# Shaping a minibinder against a Streptococcus uberis DUF6287 protein

The target is a DUF6287 domain-containing protein from Streptococcus uberis, possibly a single domain of it: MANELQKRDFSPIAGTWKNDLGEVLIIAADGSFTLDYKQTDGTVTRGQDKIGNGYIHENCYLASITGAGLLVTPAGVKNAHIGTVYNQDSITMGQSIEADKHPFFKQ

The starting binder has 93 residues: QNSVEIQVKIDPSNPKKTIKEYSDKVFDAIEKKFGKDGLLKFKKESAAVYKEAAKKLEEFAKKGGSKEEGKELAEPFILKMSVSAHKFVRENQ

Folding the sequences together gives this model.
Amino acid sequence: MANELQKRDFSPIAGTWKNDLGEVLIIAADGSFTLDYKQTDGTVTRGQDKIGNGYIHENCYLASITGAGLLVTPAGVKNAHIGTVYNQDSITMGQSIEADKHPFFKQ
Amino acid sequence: QNSVEIQVKIDPSNPKKTIKEYSDKVFDAIEKKFGKDGLLKFKKESAAVYKEAAKKLEEFAKKGGSKEEGKELAEPFILKMSVSAHKFVRENQ
Repeated sequence: MANELQKRDFSPIAGTWKNDLGEVLIIAADGSFTLDYKQTDGTVTRGQDKIGNGYIHENCYLASITGAGLLVTPAGVKNAHIGTVYNQDSITMGQSIEADKHPFFKQ
Repeated sequence: QNSVEIQVKIDPSNPKKTIKEYSDKVFDAIEKKFGKDGLLKFKKESAAVYKEAAKKLEEFAKKGGSKEEGKELAEPFILKMSVSAHKFVRENQ
């Protein structure tokens, strides 16, 4: 996983991811992705971006997205955003100063 | 609404401005949530990230760095500062 991600091969995380808010993250092997998220009025907005350069942070892969961070945490590794160990790979996003508490899991 | 409090657009030709803009948003958000004392603690805990960025900005200015070099300077700062902020919020809420 980490070796591929550092070489910008995102095949290990390609696919559809969902969190407990019903947000949907779809990642392609080239690192392009879409994110469907609900606004407070219930409308779904689709964002599109591409995973930029990254590095290993506390055994997680942390990469830039437009002005923020995207964290890939392997199963069994402490999630650097949340501080919890999950038994599945998880993706969280750092777009605010509050800890992301709604990890995406692969569907 | 998904509100992005600390997101900025990177200006590759002006990494100093990008870093300042991001820092100001992070500092304002930390101060709003934790007050001035919290902000001072956060600044102390994240000082190494700032020192590293300041050294790189000085080198960039001396070389007259390219847009790609400016982007490669600003992106790691944003990532490191964002993780510092997330950790601070988790440990102090």

The binder's helix 3 lies across target strand residues Tyr55, His57 and Leu62 to Ser64, and reaches the target loop around His81. Its N-terminal loop meets target Thr66, Gly67, Ser96 and Ile97, while helix 1 touches target Ile97 and Glu98.

Every structure and every effect on binding described here is computed, not measured. Each variant is built on, and compared with, the best design so far, called the incumbent.

## The helices and their flanking loop

With Y22W/I78V, predicted affinity decreases, and the starting design remains the incumbent. Binder Tyr22 in helix 1 only grazes target Gly67, and Ile78 in helix 3 grazes target Gly67 and Ala68. The variant has no reliable binding pose. Such marginal contacts explain little, though enlarging one side chain and shrinking the other may disturb the binder's own packing.

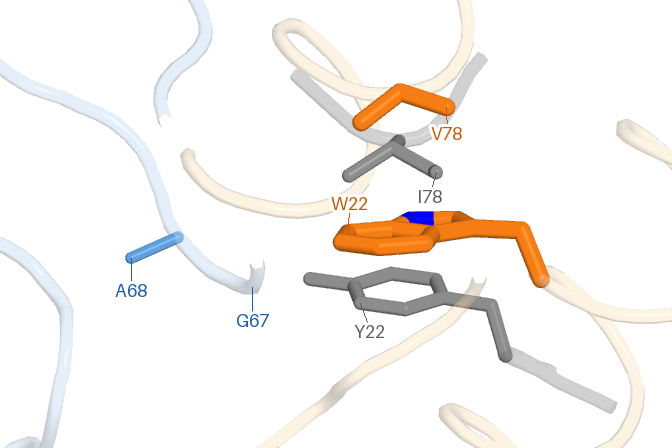
Y22W/I78V near target Gly67 and Ala68, with old side chains in gray, new ones in orange and target residues in blue. Throughout, dashed lines are the polar contacts of just the one model drawn; the discussion ignores those that don't recur across predictions.

V4G/R90Y increases predicted affinity greatly and becomes the incumbent. In the binder's loop, Val4 barely reaches target Gln95, whereas Gly4 forms a backbone-to-backbone hydrogen bond with it. In helix 3, Arg90 hydrogen-bonds to the backbone of target Ala80 and His81; Tyr90 instead packs against target Lys78, His81, Ile82 and Gly83. Binder Val89 loses contact with target Glu98. Glycine's flexibility and the ring's broad surface could both help, and their shares cannot be separated.

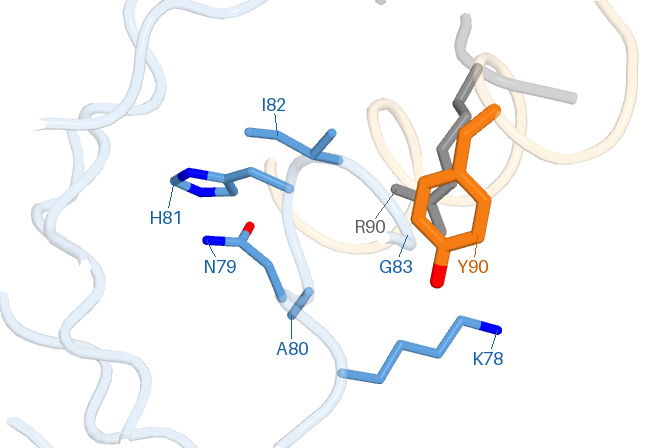
R90Y beside the target segment from Lys78 to Gly83.

Predicted affinity increases again with F27Y/P76D/V83S, and all three mutations are carried forward. Binder Val83 packs against target His57 and Leu62, while Ser83 hydrogen-bonds to target His57 and His81. A small hydroxyl plausibly suits a spot between histidines. Binder position 27 makes no steady contact in either form, and Asp76 only brushes target Tyr55, although removing a proline may steady helix 3. Elsewhere, binder Ile10 and Ile78 settle against target Gly67, while His86 loses its hydrogen bond to the backbone of target Ser96.

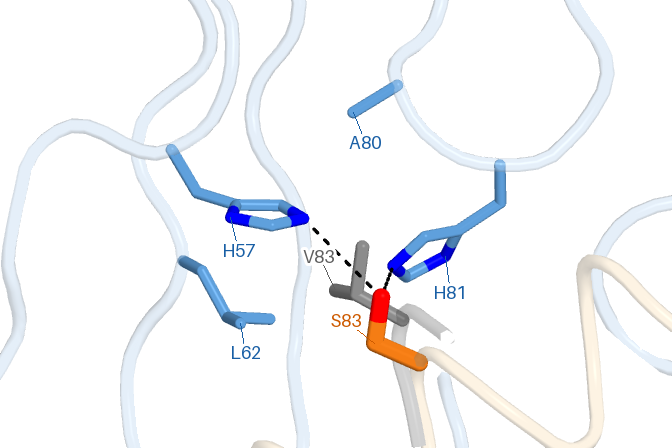
V83S among target His57, Leu62, Ala80 and His81.

K9P/S84V leaves predicted affinity essentially unchanged, so the incumbent stays. Neither binder position, 9 in the loop or 84 in helix 3, touches the target steadily before or after, which fits the neutral result.

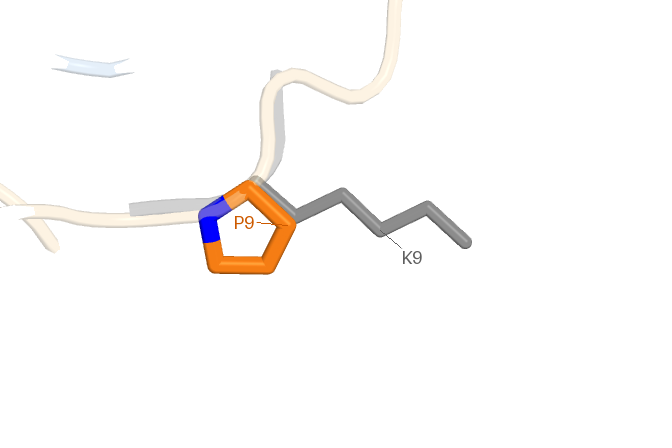
K9P, with no target residue close enough to be drawn.

## The N-terminal tip

Q1N/S3H brings an increase in predicted affinity and takes over as incumbent. Binder Gln1 only skims target Gln39 and Thr40, and Ser3 has no steady partner. Now Asn1 packs against target Leu21 and Ala99 and hydrogen-bonds to target Glu23 and Ser96. His3 hydrogen-bonds to target Glu23 and Gln95 and packs against target Tyr37. Both new side chains can donate hydrogen bonds to a carboxylate, so together they probably anchor a previously loose end.

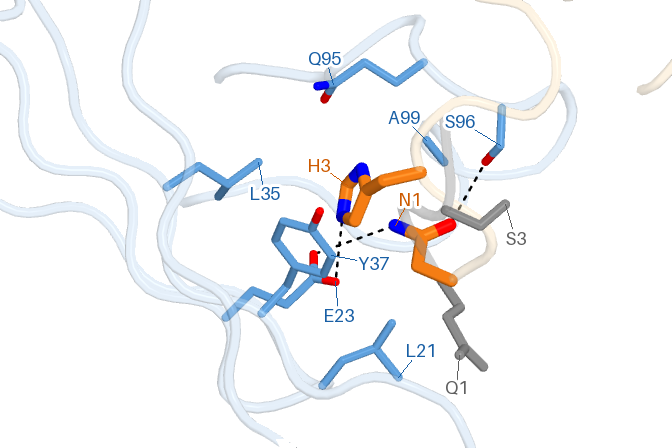
Q1N/S3H with target residues including Leu21, Glu23, Tyr37, Gln95 and Ser96.

## Helix 3 against the target's strands

For I30M/L79E, predicted affinity decreases sharply, and no dependable pose emerges. Binder Ile30 in helix 1 only grazes target Ile97, but Leu79 rests on target Tyr55, Leu62 and Ala63. Placing a carboxylate on this largely nonpolar patch would cost it water without offering an obvious partner. That is the likelier cause, though Met30 may contribute.

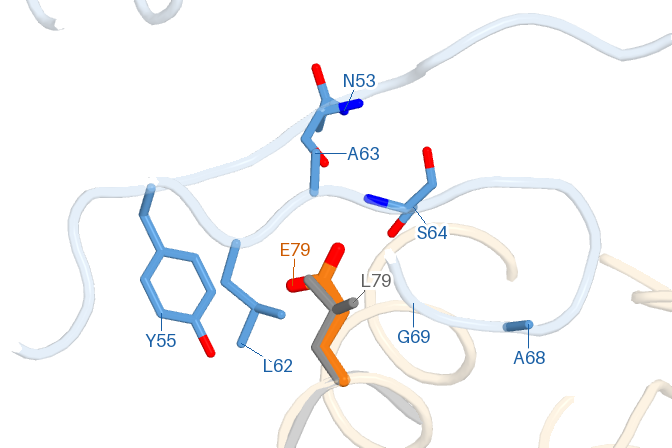
L79E laid onto the earlier design's pose, near target Tyr55, Leu62 and Ala63.

E75Y/L79S also produces a large decrease in predicted affinity, with the pose again uncertain. In the incumbent, binder Glu75 packs against target Ser64, one helical turn from Leu79. Serine is probably too small and polar to cover the patch that leucine occupies, and tyrosine at 75 may crowd the neighbouring surface.

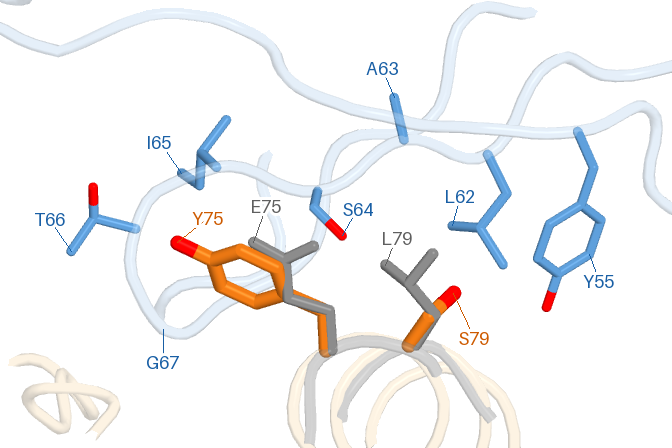
L79S/E75Y laid onto the earlier design's pose, beside target Tyr55 and Leu62 to Gly67.

## The loop along target Gln95

Predicted affinity decreases with G4V/L73I, which is set aside. Restoring valine at binder position 4 trades the backbone hydrogen bond with target Gln95 for simple packing. Binder Asn1 loses target Leu21 and Glu23, and His3 loses its hydrogen bond to target Gln95, although Glu5 gains one to target Ser96. Position 73 in helix 3 makes no steady contact either way. This suggests that glycine lets the loop adopt the shape its neighbours need.

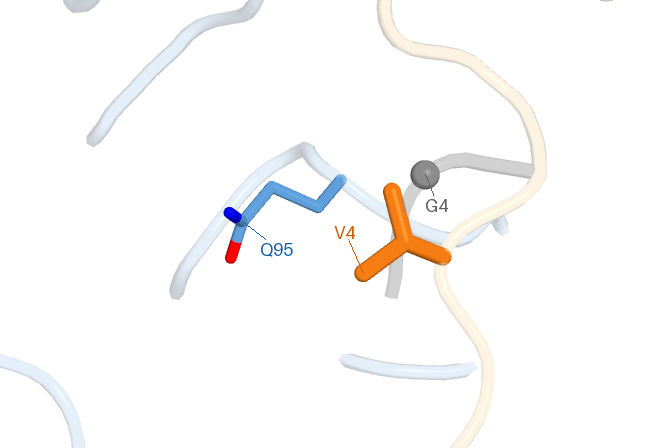
G4V next to target Gln95.

H3E/G4T decreases predicted affinity by a wide margin. Binder Glu3 keeps none of the contacts of His3, perhaps because target Glu23 repels it. Thr4 bonds to the backbone of target Ile97 instead of Gln95, while binder Glu5 loses target Gln95 and Ser96, and Asn1 loses its bond to target Glu23. The loop appears to have slipped out of register.

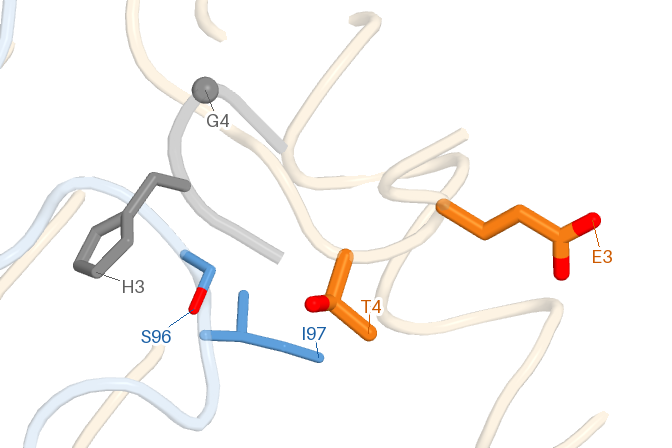
H3E/G4T near target Ser96 and Ile97, with the old binder laid onto the new pose.

The variant N2S/H3Y/Q93L shows a decrease in predicted affinity. Binder Tyr3 keeps the hydrogen bond to target Glu23 and extends its packing to target Leu35 and Met93, but lacks histidine's hydrogen bond to target Gln95. Binder Gln7 also loses its bond to that residue, and Asn1 leaves target Leu21. Position 2 stays marginal, and the binder's last residue gives up a faint contact with target Lys101. Broader packing apparently does not repay the lost polar contacts.

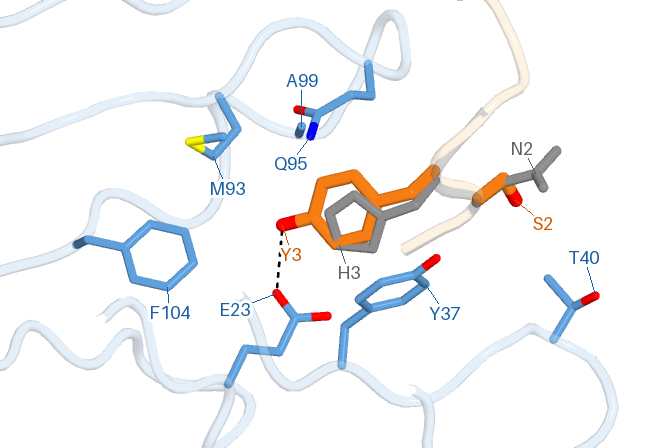
H3Y/N2S with target residues including Glu23, Tyr37, Thr40, Met93 and Gln95.

With N2M/H3D/K33Q, predicted affinity likewise decreases. Binder Met2 finds real packing, against target Phe33, Leu35, Gly47, Asp49 and Gln95, where Asn2 had almost none. However, Asp3 merely brushes target Tyr37, and the bonds from binder Asn1 to target Glu23 and from Gly4 to target Gln95 disappear. In helix 1, Gln33 gives up lysine's salt bridge with target Glu98 and its packing on target Ile97. These losses may mask a benefit from methionine.

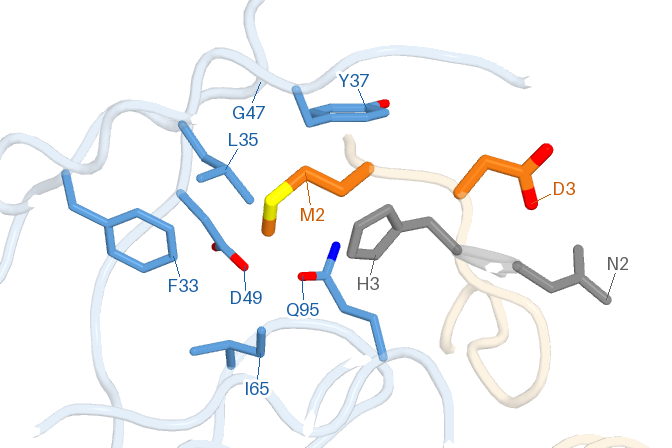
N2M/H3D near target Phe33, Leu35, Tyr37 and Gln95, with the old binder laid onto the new pose.

## Helix 3 together with the loop

L79F/S83T causes a steep decrease in predicted affinity and leaves the binding pose unresolved. Both binder side chains grow: Leu79 on the target's Tyr55 and Leu62 patch, and Ser83 between target His57 and His81. Phenylalanine stays nonpolar and threonine keeps a hydroxyl, so shape is a more likely problem than chemistry, at either position or both.

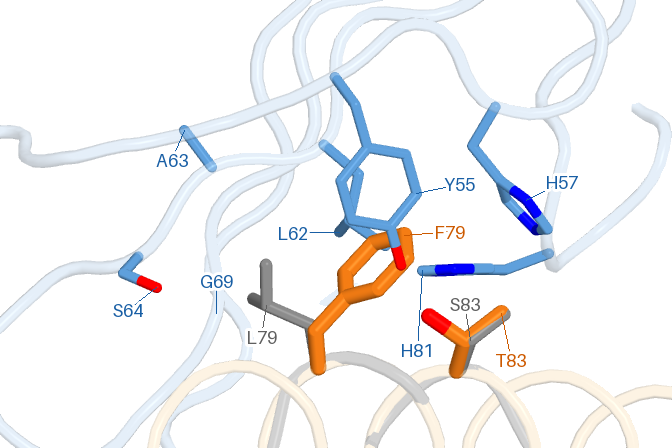
L79F/S83T laid onto the earlier design's pose, with target Tyr55, His57, Leu62 and His81 among the residues shown.

E5Q/L79I decreases predicted affinity, though the binder keeps a defined pose. Binder Ile79 retains leucine's partners and adds target Ser64. Gln5 preserves the contacts of Glu5 and adds a hydrogen bond to target Ser96. The losses lie elsewhere: binder Gly4 with target Gln95, Ser83 with target His57, and the packing of Lys33 on target Glu98. Even conservative mutations may shift the binder enough to strain distant contacts.

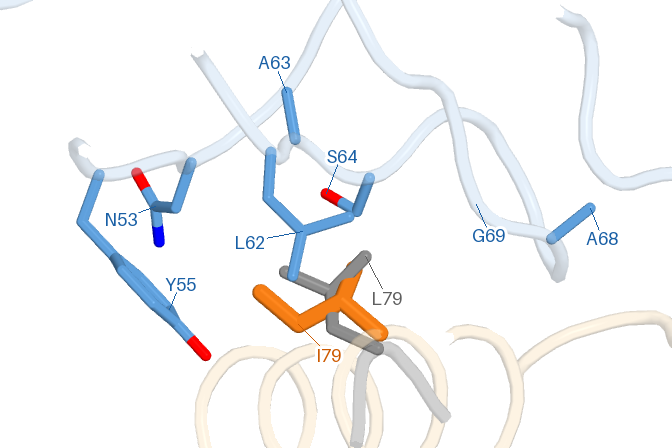
L79I against target residues including Tyr55, Leu62, Ala63 and Ser64.

Predicted affinity decreases heavily for V8I/Y22R/S83R, which cannot be placed on the target with confidence. In the incumbent, binder Val8 forms a backbone hydrogen bond with target Gly67, Tyr22 lies just beside that glycine, and Ser83 bridges the target histidines. Arginine seems too long for the space serine fills, but the other mutations could also unsettle the loop.

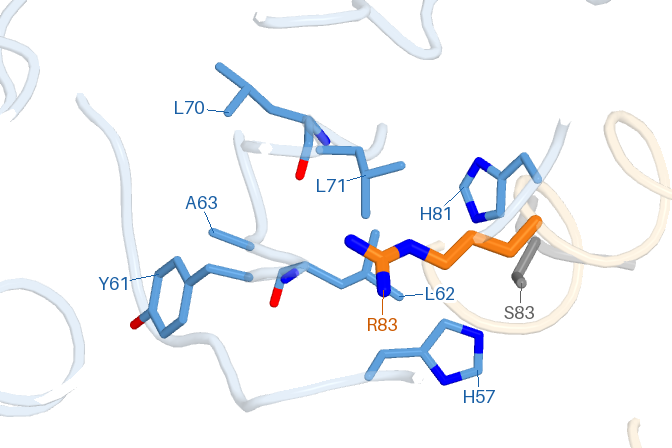
S83R laid onto the earlier design's pose, near target His57, Tyr61, Leu62 and His81.

N2H/L79K/Y90F gives another large decrease in predicted affinity, with no trustworthy pose. Binder Asn2 has little contact to lose. Lys79 would bring a charge onto the nonpolar target patch, as glutamate did. Binder Tyr90, which in the incumbent packs on target Ile82 and hydrogen-bonds to its backbone, loses its hydroxyl. Either of these last changes could be costly.

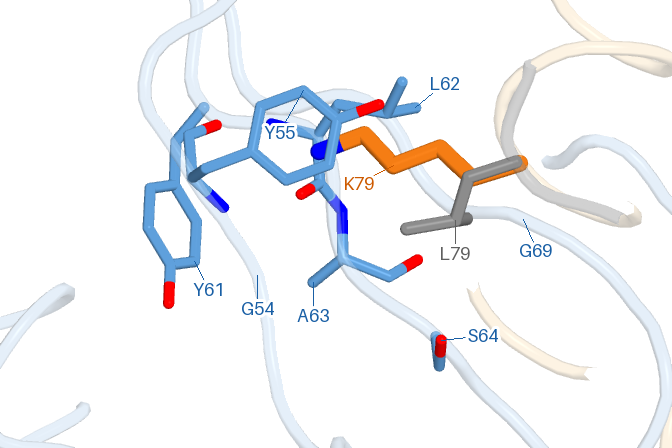
L79K laid onto the earlier design's pose, near target Tyr55, Leu62 and Ala63.

Under E5I/E75G, predicted affinity decreases strongly and the pose is again in doubt. Binder Glu5 runs along target Gln95 to Ile97, packing on Ser96 and hydrogen-bonding to the backbone on either side. A branched, nonpolar isoleucine may fit this polar stretch poorly. Glycine at 75 removes the side chain that packs on target Ser64 and may loosen helix 3.

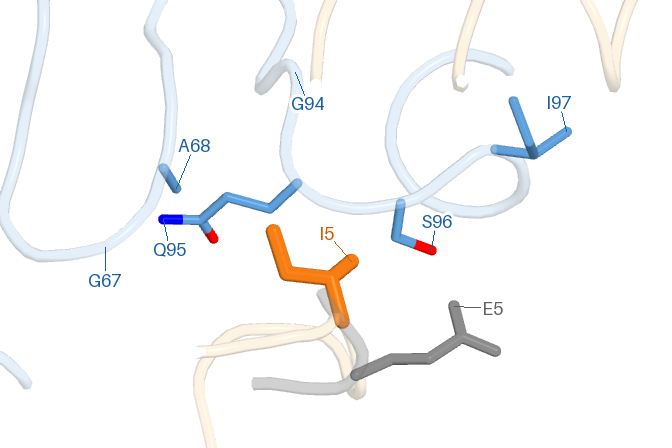
E5I beside target Gly67, Ala68 and Gly94 to Ile97.

## What this target wants

The best design overall carries Q1N/S3H/V4G/F27Y/P76D/V83S/R90Y. Its modelled interface is confident, and its predicted affinity is far above that of the start: NNHGEIQVKIDPSNPKKTIKEYSDKVYDAIEKKFGKDGLLKFKKESAAVYKEAAKKLEEFAKKGGSKEEGKELAEDFILKMSSSAHKFVYENQ

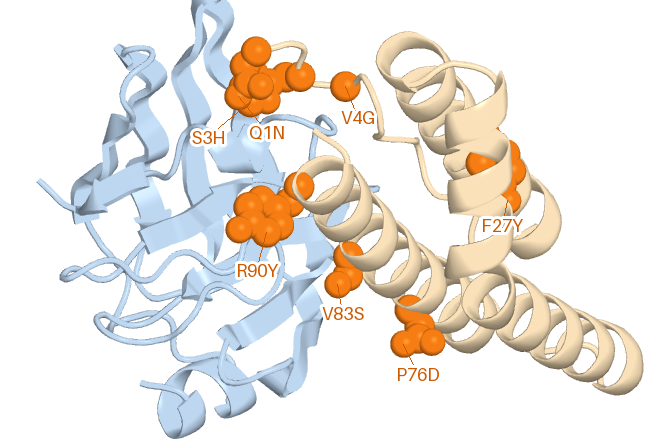
The final complex, with the target in pale blue, the binder in pale orange and side chains that differ from the start as orange spheres.

Because the mutations come in groups, preferences at single positions remain inferences. The predictions favor an N-terminal loop that lies closely along target Gln95 to Ile97, held by backbone hydrogen bonds from binder positions 4 to 6. They favor glycine at 4 over valine or threonine, and hydrogen-bond donors, Asn1 and His3, facing target Glu23. Acidic residues at 3 are best avoided, and the wider packing of tyrosine there brings no predicted gain.

On helix 3, the predictions favor leucine at 79 over the patch formed by target Tyr55, Leu62 and Ala63. Every variant that replaces it fares worse, the one with isoleucine least so, which argues against charge, small polar groups and extra bulk. Position 83 suits a small hydroxyl between target His57 and His81, with serine preferred to larger residues, and position 90 suits tyrosine against target Ile82.

Around these, the modelled interface rests on binder Ile6, Ala29, His86 and Val89 packing on target Ile97, and on salt bridges from binder Lys33 to target Glu98 and from Lys87 to target Glu58. The predictions favor preserving this whole arrangement over adding local contacts that cost established hydrogen bonds.